# Side-chain replacements at a nanobody interface with a DUF1508 protein

A surface that mixes hydrophobic side chains with carboxylates makes two demands of a binder. The nonpolar groups invite burial, while the acidic groups are costly to strip of water unless they find polar partners. The target here, a DUF1508 domain-containing protein from Actinomycetes, presents such a surface to a nanobody. All structures and outcomes described are computed predictions, and none has been measured.

Target sequence: MFNFKVTPDGQGSYVVSAGTRDILIWEKTAKNRSVSNLMEAFTMQDAYSLAHAASKRQGLFTGSLSDFESQCDMEIVAEDEPDPTNPDR

Starting nanobody: QVQLVESGGGLVQAGDSLRLSCAASGRNLSNAFMAWFRQAPGKEREFVAAIFRSEDDPYYADSVRGRFTISKDNAKNTVNLRMNSLKSEDTAIYYCAALLFFYDSSSGPTKAVTYWGQGTQVTVSS

Structure prediction before any mutation:
């Protein structure tokens, strides 16, 4: 499942998990959404829309995707691996 | 760099089974979103199956649900596709893909990168 850390404006953060069911429902929200497109080029729009779908279903956010994009900061939570190759320091 | 190498393709007859394997090097993929895609001649590449962690529920395209099983072997750093009850329409080049998320150690936003294997040919004769 995908994990997102969401920080609504002026509020504390929460973590939401998007599993297989959330991915299936996310595909139905627009014609251009598919696991195929997601795997070929994962974008921040994909991340926001998936986090929004999971947040709505789990009762963590009320509003449209546009509302979510304008009112929330969001990060993808990678569970364990730091960037292994070329740290810029 | 992450490298993905598929194996297990071949020529089989309809009704047969095959097991594809995707070996990863350069990084542990136990937490990567792993998928199989396929591309038949003259067609666009299409999604087949995906899995996040070995304990997670897999996701399948409707055309293969109930016939194909995706799994991870974390000890071997591989993702596998067991293909049962093969049909001629399953003929394609099968590609392994891995979507990884990297933390920037300087507190930058996590970035996503997709890696692809070279593909392995599966041919199902009637």

Numbering runs sequentially along each chain and follows no antibody scheme. Each step makes replacements in the reference, the best nanobody so far, and is judged against it.

## The target's chain ends

Binding with serine in place of Phe102 is predicted to be greatly impaired. This CDR3 phenylalanine lies against Asp83 and Pro84 in the target's acidic tail, and the serine variant cannot be placed reliably. A small polar group may fail to supply bulk that supports the loop or the interface. The starting design remains the reference.

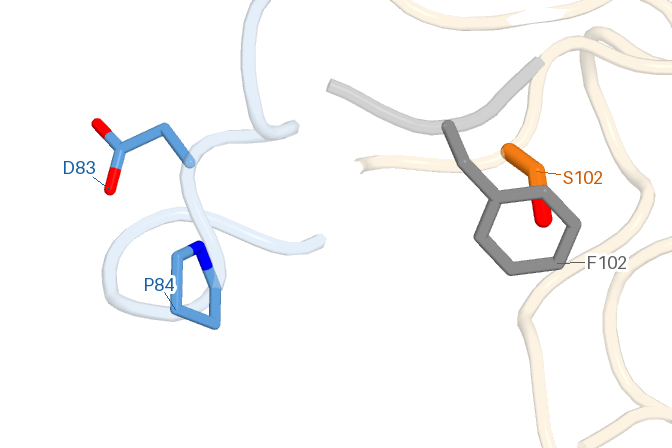
Serine in place of Phe102 near the target's Asp83 and Pro84, with the old side chain gray, the new one orange and target residues blue. In every panel, a dashed line is a polar contact in that particular model; only those that persist from model to model count as bonds in the text.

Tryptophan in place of Arg27, with valine in place of Ala35, is expected to make the nanobody bind much worse. In the reference, Arg27 of CDR1 hydrogen-bonds to the backbone of the target's Glu81, and Ala35 meets the target's Met39. The variant has no dependable pose, so a lost polar contact and crowding by valine are both possible causes. Neither replacement is kept.

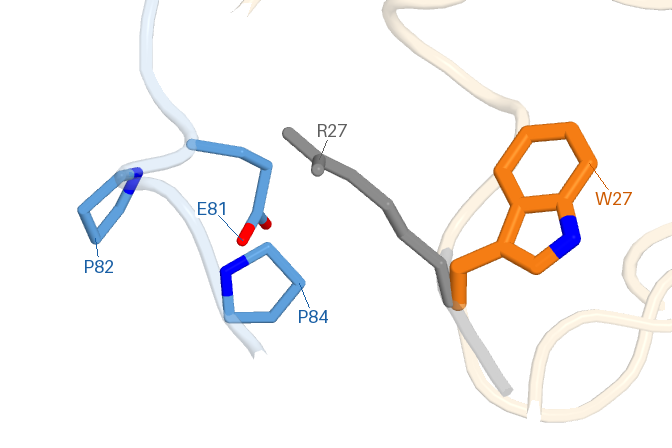
Tryptophan in place of Arg27, laid onto the earlier pose, with the target's Glu81, Pro82 and Pro84.

The model estimates that methionine in place of Arg53 boosts binding greatly. The CDR2 arginine only grazes the target's Met1, and methionine makes no lasting contact. The gains are next door: the binder's Phe52 reaches the target's Gly19, while its Ser54 and Glu55 hydrogen-bond to the backbones of the target's Met1 and Thr20, respectively. Removing a poorly partnered charge may let the loop settle. Although the binder's Phe102 leaves the target's Asp83, this variant becomes the reference.

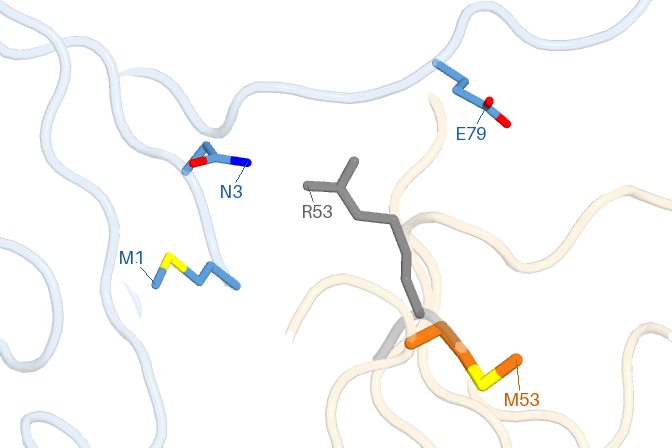
Methionine in place of Arg53, with the target's Met1, Asn3 and Glu79.

A variant with tryptophan in place of Arg27 and asparagine in place of Lys111 should come out behind the reference. Arg27 now rests on the target's Pro82, whereas the indole hydrogen-bonds to its Glu79 and spreads over Glu81, Pro82 and Arg89. Position 111 in CDR3 has no stable contact in either form, and the binder's Tyr59 loses the target's Thr20. Removing positive charge near an acidic target may outweigh the broader contact, and the pair is dropped.

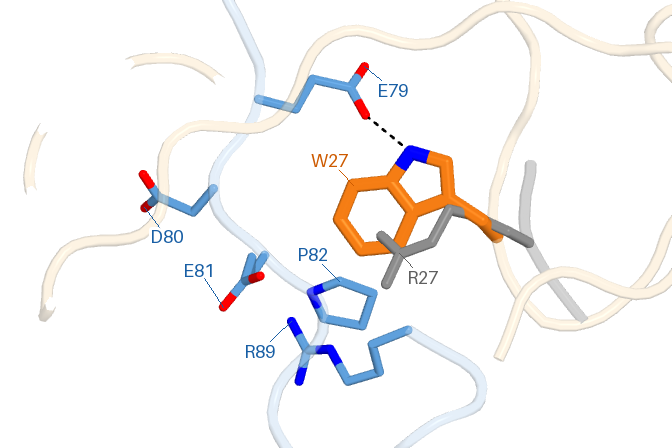
Tryptophan in place of Arg27, with the target's Glu79, Asp80, Glu81, Pro82 and Arg89.

Applied to the reference, glycine in place of Asn28 is predicted to be about neutral for binding. Neither residue engages the target steadily from this CDR1 position. A backbone hydrogen bond between the binder's Tyr103 and the target's Glu79 disappears at little apparent cost. The reference stands.

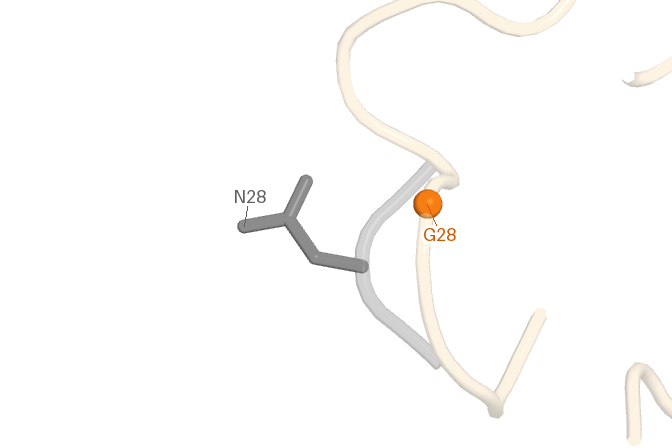
Glycine in place of Asn28, with the old binder laid onto the new pose and no target residue near enough to draw.

With glutamine in place of Phe52 and glutamate in place of Tyr103, modelled binding is impaired. The CDR2 ring covers the target's Met1, Phe2, Gly19 and Ile23, and glutamine offers only a hydrogen bond to the backbone of its Ala18. In CDR3, Glu103 gives up the backbone bond to the target's Glu79 and brings a negative charge near the acidic tail. The salt bridge from the binder's Arg45 to the target's Glu40 also breaks. Either replacement could be responsible, and both are discarded.

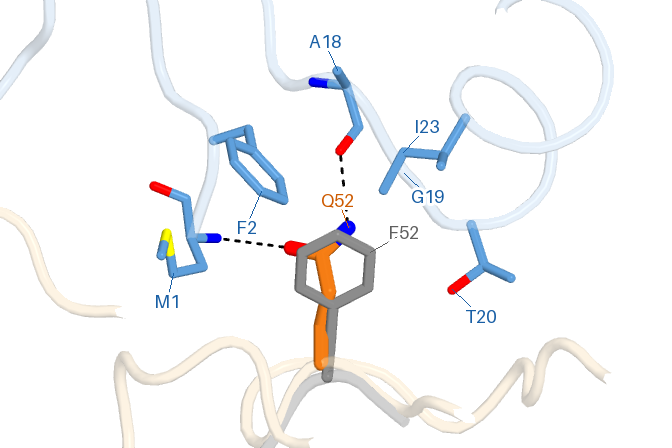
Glutamine in place of Phe52, with the target's Met1, Phe2, Ala18, Gly19, Thr20 and Ile23.

## The hydrophobic face and its rim

Isoleucine in place of Phe101, with valine in place of Thr110, is expected to leave binding much as it is. Both positions are in CDR3. Isoleucine retains the target's Phe2, Phe42 and Ile76 but loses its Ala78 and the backbone bond to Glu79. Valine still touches the target's Ile76 without threonine's hydrogen bond. Nonpolar coverage seems to matter more here than those bonds, and the reference is unchanged.

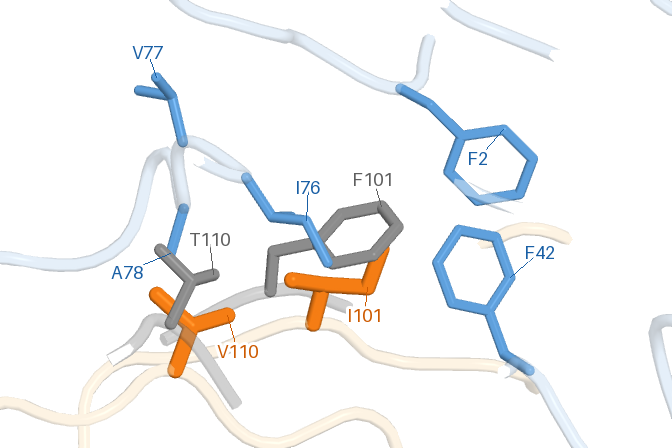
Isoleucine in place of Phe101 and valine in place of Thr110, with the target's Phe2, Phe42, Ile76, Val77 and Ala78.

For methionine in place of Phe33 and isoleucine in place of Tyr59, the model estimates stronger binding. Met33 in CDR1 keeps the target's Phe2 and Met39 while releasing its Ile23 and Val35. Ile59 in CDR2 forfeits tyrosine's hydrogen bond to the target's Glu27, retains Thr20, Leu24 and Val35, and picks up Ile23. Aliphatic chains may fit this helical surface better than the rings do, although their contributions cannot be separated. Both enter the reference.

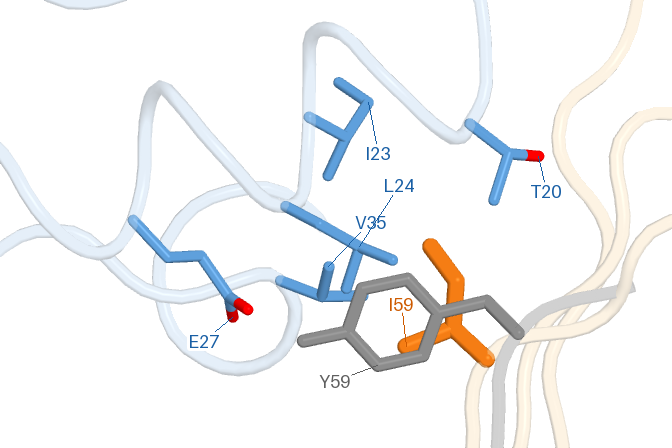
Isoleucine in place of Tyr59, with the target's Thr20, Ile23, Leu24, Glu27 and Val35.

Histidine in place of Arg27, with leucine in place of Phe102, should bind ahead of the reference in the model. Position 27 trades a salt bridge with the target's Glu81 for contact with its Glu79, and position 102 leaves the target's Pro84 and merely brushes Ala78. The binder's Asn31 gains a backbone hydrogen bond to the target's Glu79, and its Met33 and Phe52 reach the target's Ile23 and Thr20, respectively. Closer seating may repay the lost tail contacts. Leucine's acceptability also suggests that serine lacked hydrophobic bulk more than an aromatic ring. Both replacements are carried forward.

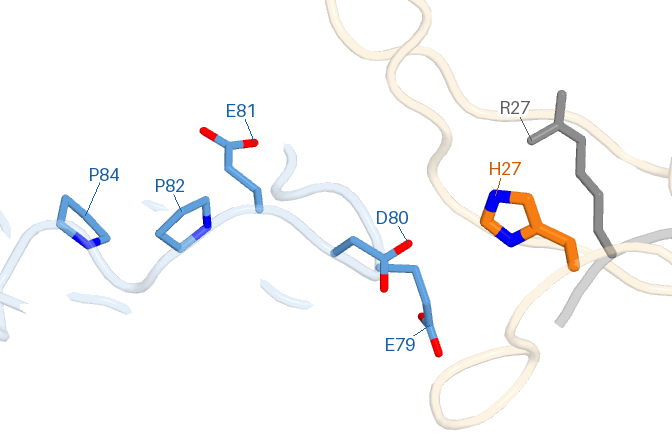
Histidine in place of Arg27, with the target's Glu79, Asp80, Glu81, Pro82 and Pro84.

Aspartate in place of Glu55, combined with asparagine in place of Ile59, strongly disfavors predicted binding. The shorter acid preserves the hydrogen bonds to the target's Thr20 but no longer lies against its Met1 and Gly19. Asparagine scarcely meets the helical patch that isoleucine fills. Lost packing at either site is a plausible cause, and neither replacement is kept.

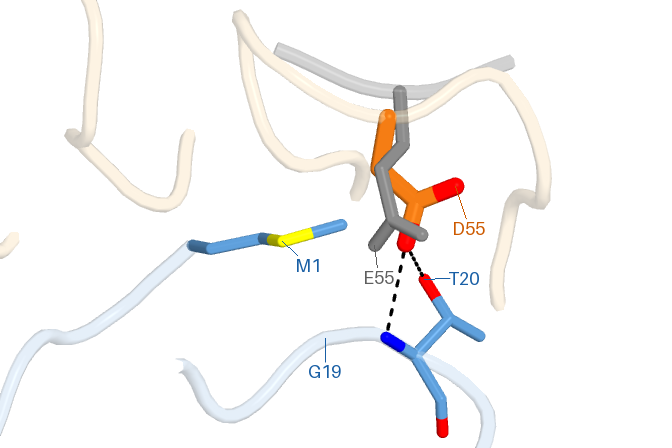
Aspartate in place of Glu55, with the target's Met1, Gly19 and Thr20.

Binding with threonine in place of Asn28 and valine in place of Leu29 is predicted to be essentially preserved. Position 28 touches the target's Glu79 before and after, and position 29 only skims it. This edge of CDR1 appears undemanding, and the reference stays.

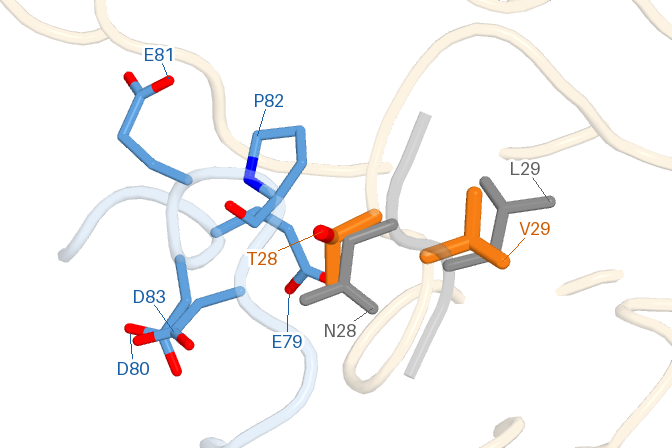
Threonine in place of Asn28 and valine in place of Leu29, with the target's Glu79 through Asp83.

Tyrosine in place of His27, with leucine in place of Asp57, should make the nanobody bind about the same in the model. Tyrosine leaves the target's Glu79 and barely reaches its Asp80. Leucine in CDR2 keeps aspartate's contact with the target's Thr20, including a hydrogen bond made through the binder's backbone, which probably explains the tolerance. The pair is not adopted.

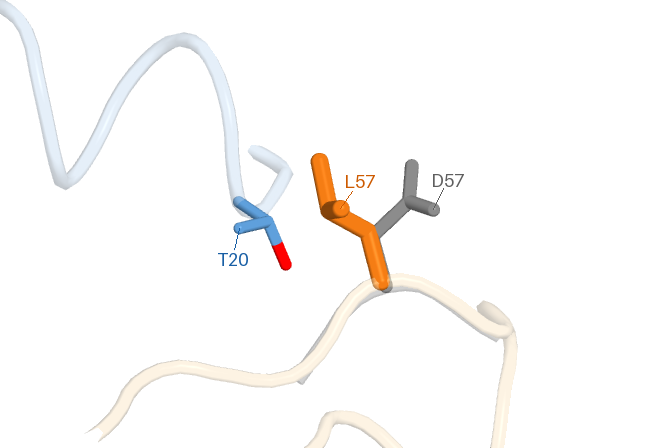
Leucine in place of Asp57, with the target's Thr20.

The model estimates that tyrosine in place of Phe101 diminishes binding. The ring still meets the target's Phe2, Phe42, Ile76 and Val77, but exchanges Phe4 for Asn3 and Ala78 and loses the backbone bond to Glu79. Since the earlier isoleucine variant loses that bond at little cost, a hydroxyl ill suited to this nonpolar pocket is the likelier cause. Phenylalanine stays.

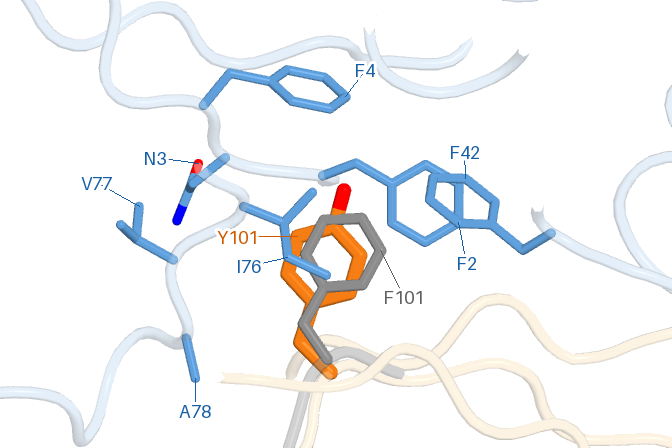
Tyrosine in place of Phe101, with the target's Phe2, Asn3, Phe4, Phe42, Ile76, Val77 and Ala78.

A variant with alanine in place of Leu29 and glutamate in place of Asp57 should come out level with the reference. Position 29 remains at the fringe of the target's Glu79, and position 57 again holds the target's Thr20 through its backbone. Neither side chain seems critical, and the reference is retained.

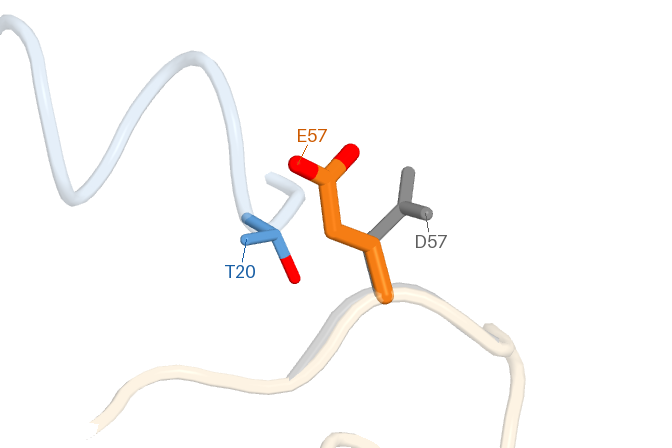
Glutamate in place of Asp57, with the target's Thr20.

## CDR2 and the base of CDR3

Applied together, proline in place of Ser54 and valine in place of Glu55 heavily disfavor computed binding. Ser54 hydrogen-bonds to the backbone of the target's Met1, and Glu55 bonds to both the backbone and side chain of its Thr20. The new residues lack polar side chains and only graze the target's Met1, and proline may also distort the loop. Both are rejected.

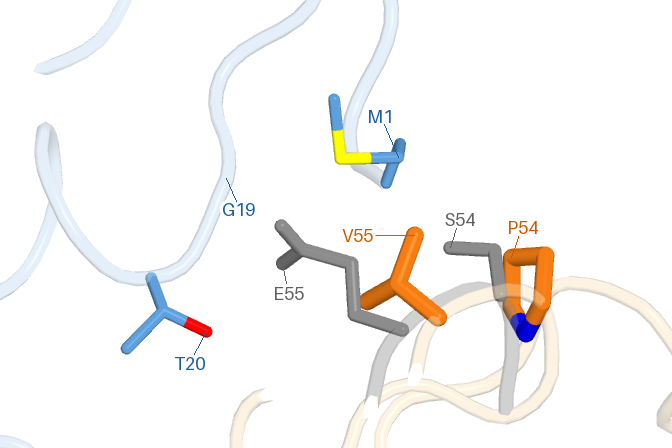
Proline in place of Ser54 and valine in place of Glu55, with the target's Met1, Gly19 and Thr20.

With asparagine in place of Phe52 and threonine in place of Asp57, predicted binding is severely impaired. Phe52 spans the target's Met1, Phe2, Gly19, Thr20 and Ile23, whereas asparagine reaches only Met1, bonding to its backbone. Thr57 preserves the contacts with the target's Thr20, so the missing ring is the more probable cause. The reference is unchanged.

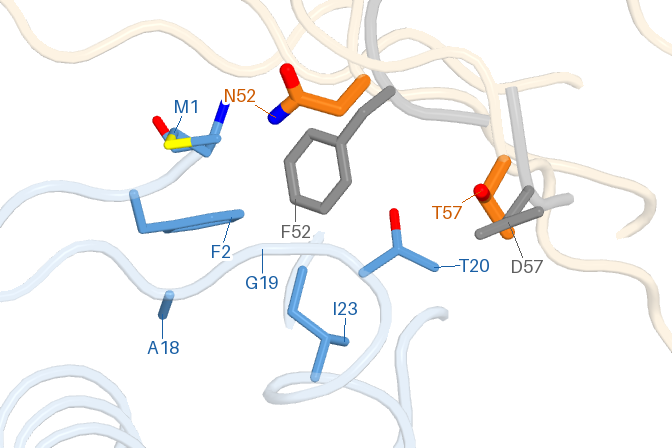
Asparagine in place of Phe52 and threonine in place of Asp57, with the target's Met1, Phe2, Ala18, Gly19, Thr20 and Ile23.

Alanine in place of Ile59 is expected to make the nanobody bind worse. Isoleucine fills the space among the target's Thr20, Ile23, Leu24 and Val35, while a methyl group hardly reaches Thr20 and Leu24. This patch appears to need volume as well as nonpolar character, and isoleucine stays.

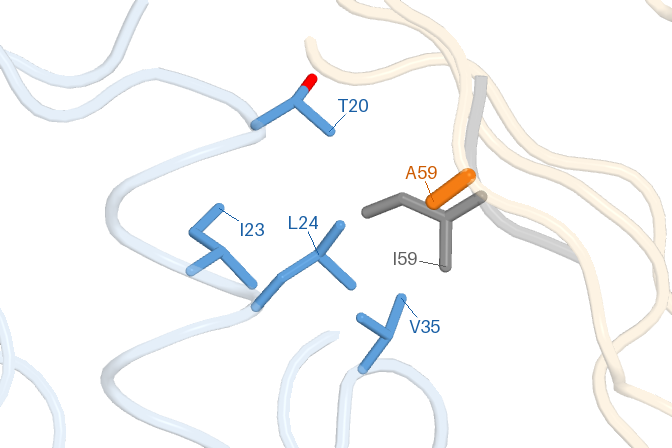
Alanine in place of Ile59, with the target's Thr20, Ile23, Leu24 and Val35.

For isoleucine in place of Leu99 and valine in place of Thr114, the model estimates weaker binding. At the base of CDR3, Ile99 keeps the target's Phe2, Met39 and Phe42 but loses its Leu38. Val114 cannot reproduce threonine's hydrogen bond to the backbone of the target's Met39. The binder's framework residues Phe37 and Trp116 also leave the target's Glu40, suggesting that small changes here loosen a wider area. Neither replacement is kept.

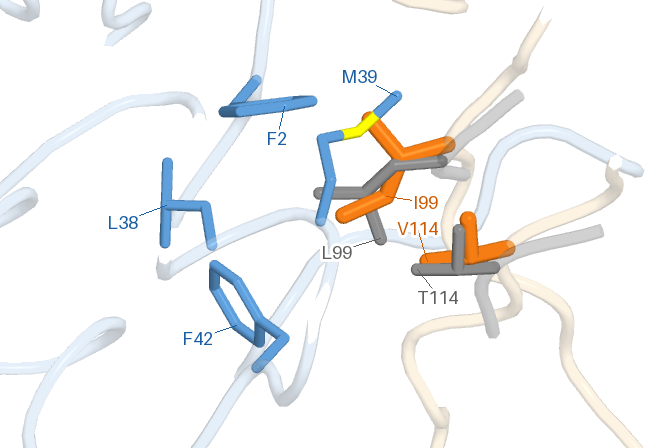
Isoleucine in place of Leu99 and valine in place of Thr114, with the target's Phe2, Leu38, Met39 and Phe42.

Histidine in place of Phe52 should fall far behind the reference in predicted binding. The imidazole touches the target's Met1 and Phe2 and bonds to the Met1 backbone, but abandons Gly19, Thr20 and Ile23. The binder's Leu99 and Phe101 also lose the target's Leu38 and Phe4, respectively. As with the amides, a new hydrogen bond does not seem to compensate for a broad nonpolar face. Phenylalanine stays.

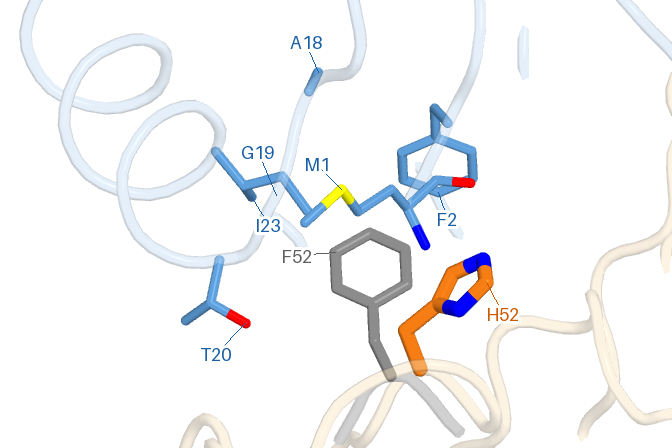
Histidine in place of Phe52, with the target's Met1, Phe2, Ala18, Gly19, Thr20 and Ile23.

## The interface as a whole

The best design carries histidine in place of Arg27, methionine in place of Phe33 and of Arg53, isoleucine in place of Tyr59, and leucine in place of Phe102. It is predicted to bind far better than the starting nanobody, with a confidently modelled interface.

Final nanobody: QVQLVESGGGLVQAGDSLRLSCAASGHNLSNAMMAWFRQAPGKEREFVAAIFMSEDDPIYADSVRGRFTISKDNAKNTVNLRMNSLKSEDTAIYYCAALLFLYDSSSGPTKAVTYWGQGTQVTVSS

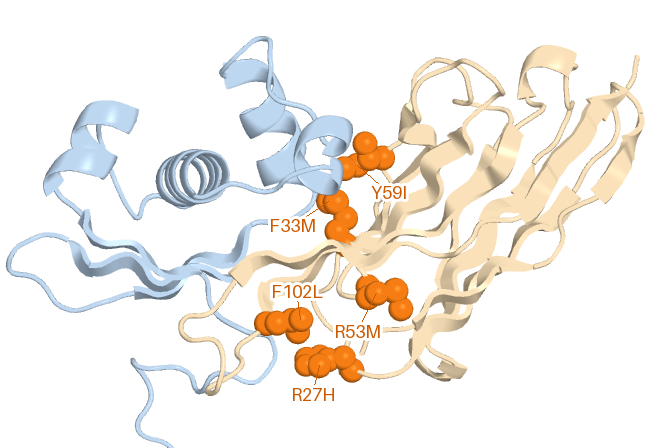
The final complex, with the target pale blue, the binder pale orange and side chains that differ from the start shown as orange spheres.

The predictions favor close nonpolar coverage of the target's Phe2, Ile23, Leu24, Val35, Met39, Phe42 and Ile76. In the binder, this means phenylalanine at 52, a sizeable aliphatic chain at 59, and a hydrophobe without a hydroxyl at 101, supported by Met33 and Leu99. Around these, the favored design bonds Ser54, Glu55 and Thr114 to the target's backbone and pairs Arg45 with the target's Glu40, although no step isolates these polar contacts. Methionine is preferred to arginine at 53, and position 102 appears to need hydrophobic bulk despite little direct contact.

Binder positions 28, 29 and 57 tolerate variety, and more contact with the target's acidic tail brings no consistent predicted gain. The predictions argue against polar side chains at 52, small or strongly polar ones at 59 and 102, and trading the packing or hydrogen bonds of 54 and 55 for shorter or more rigid residues.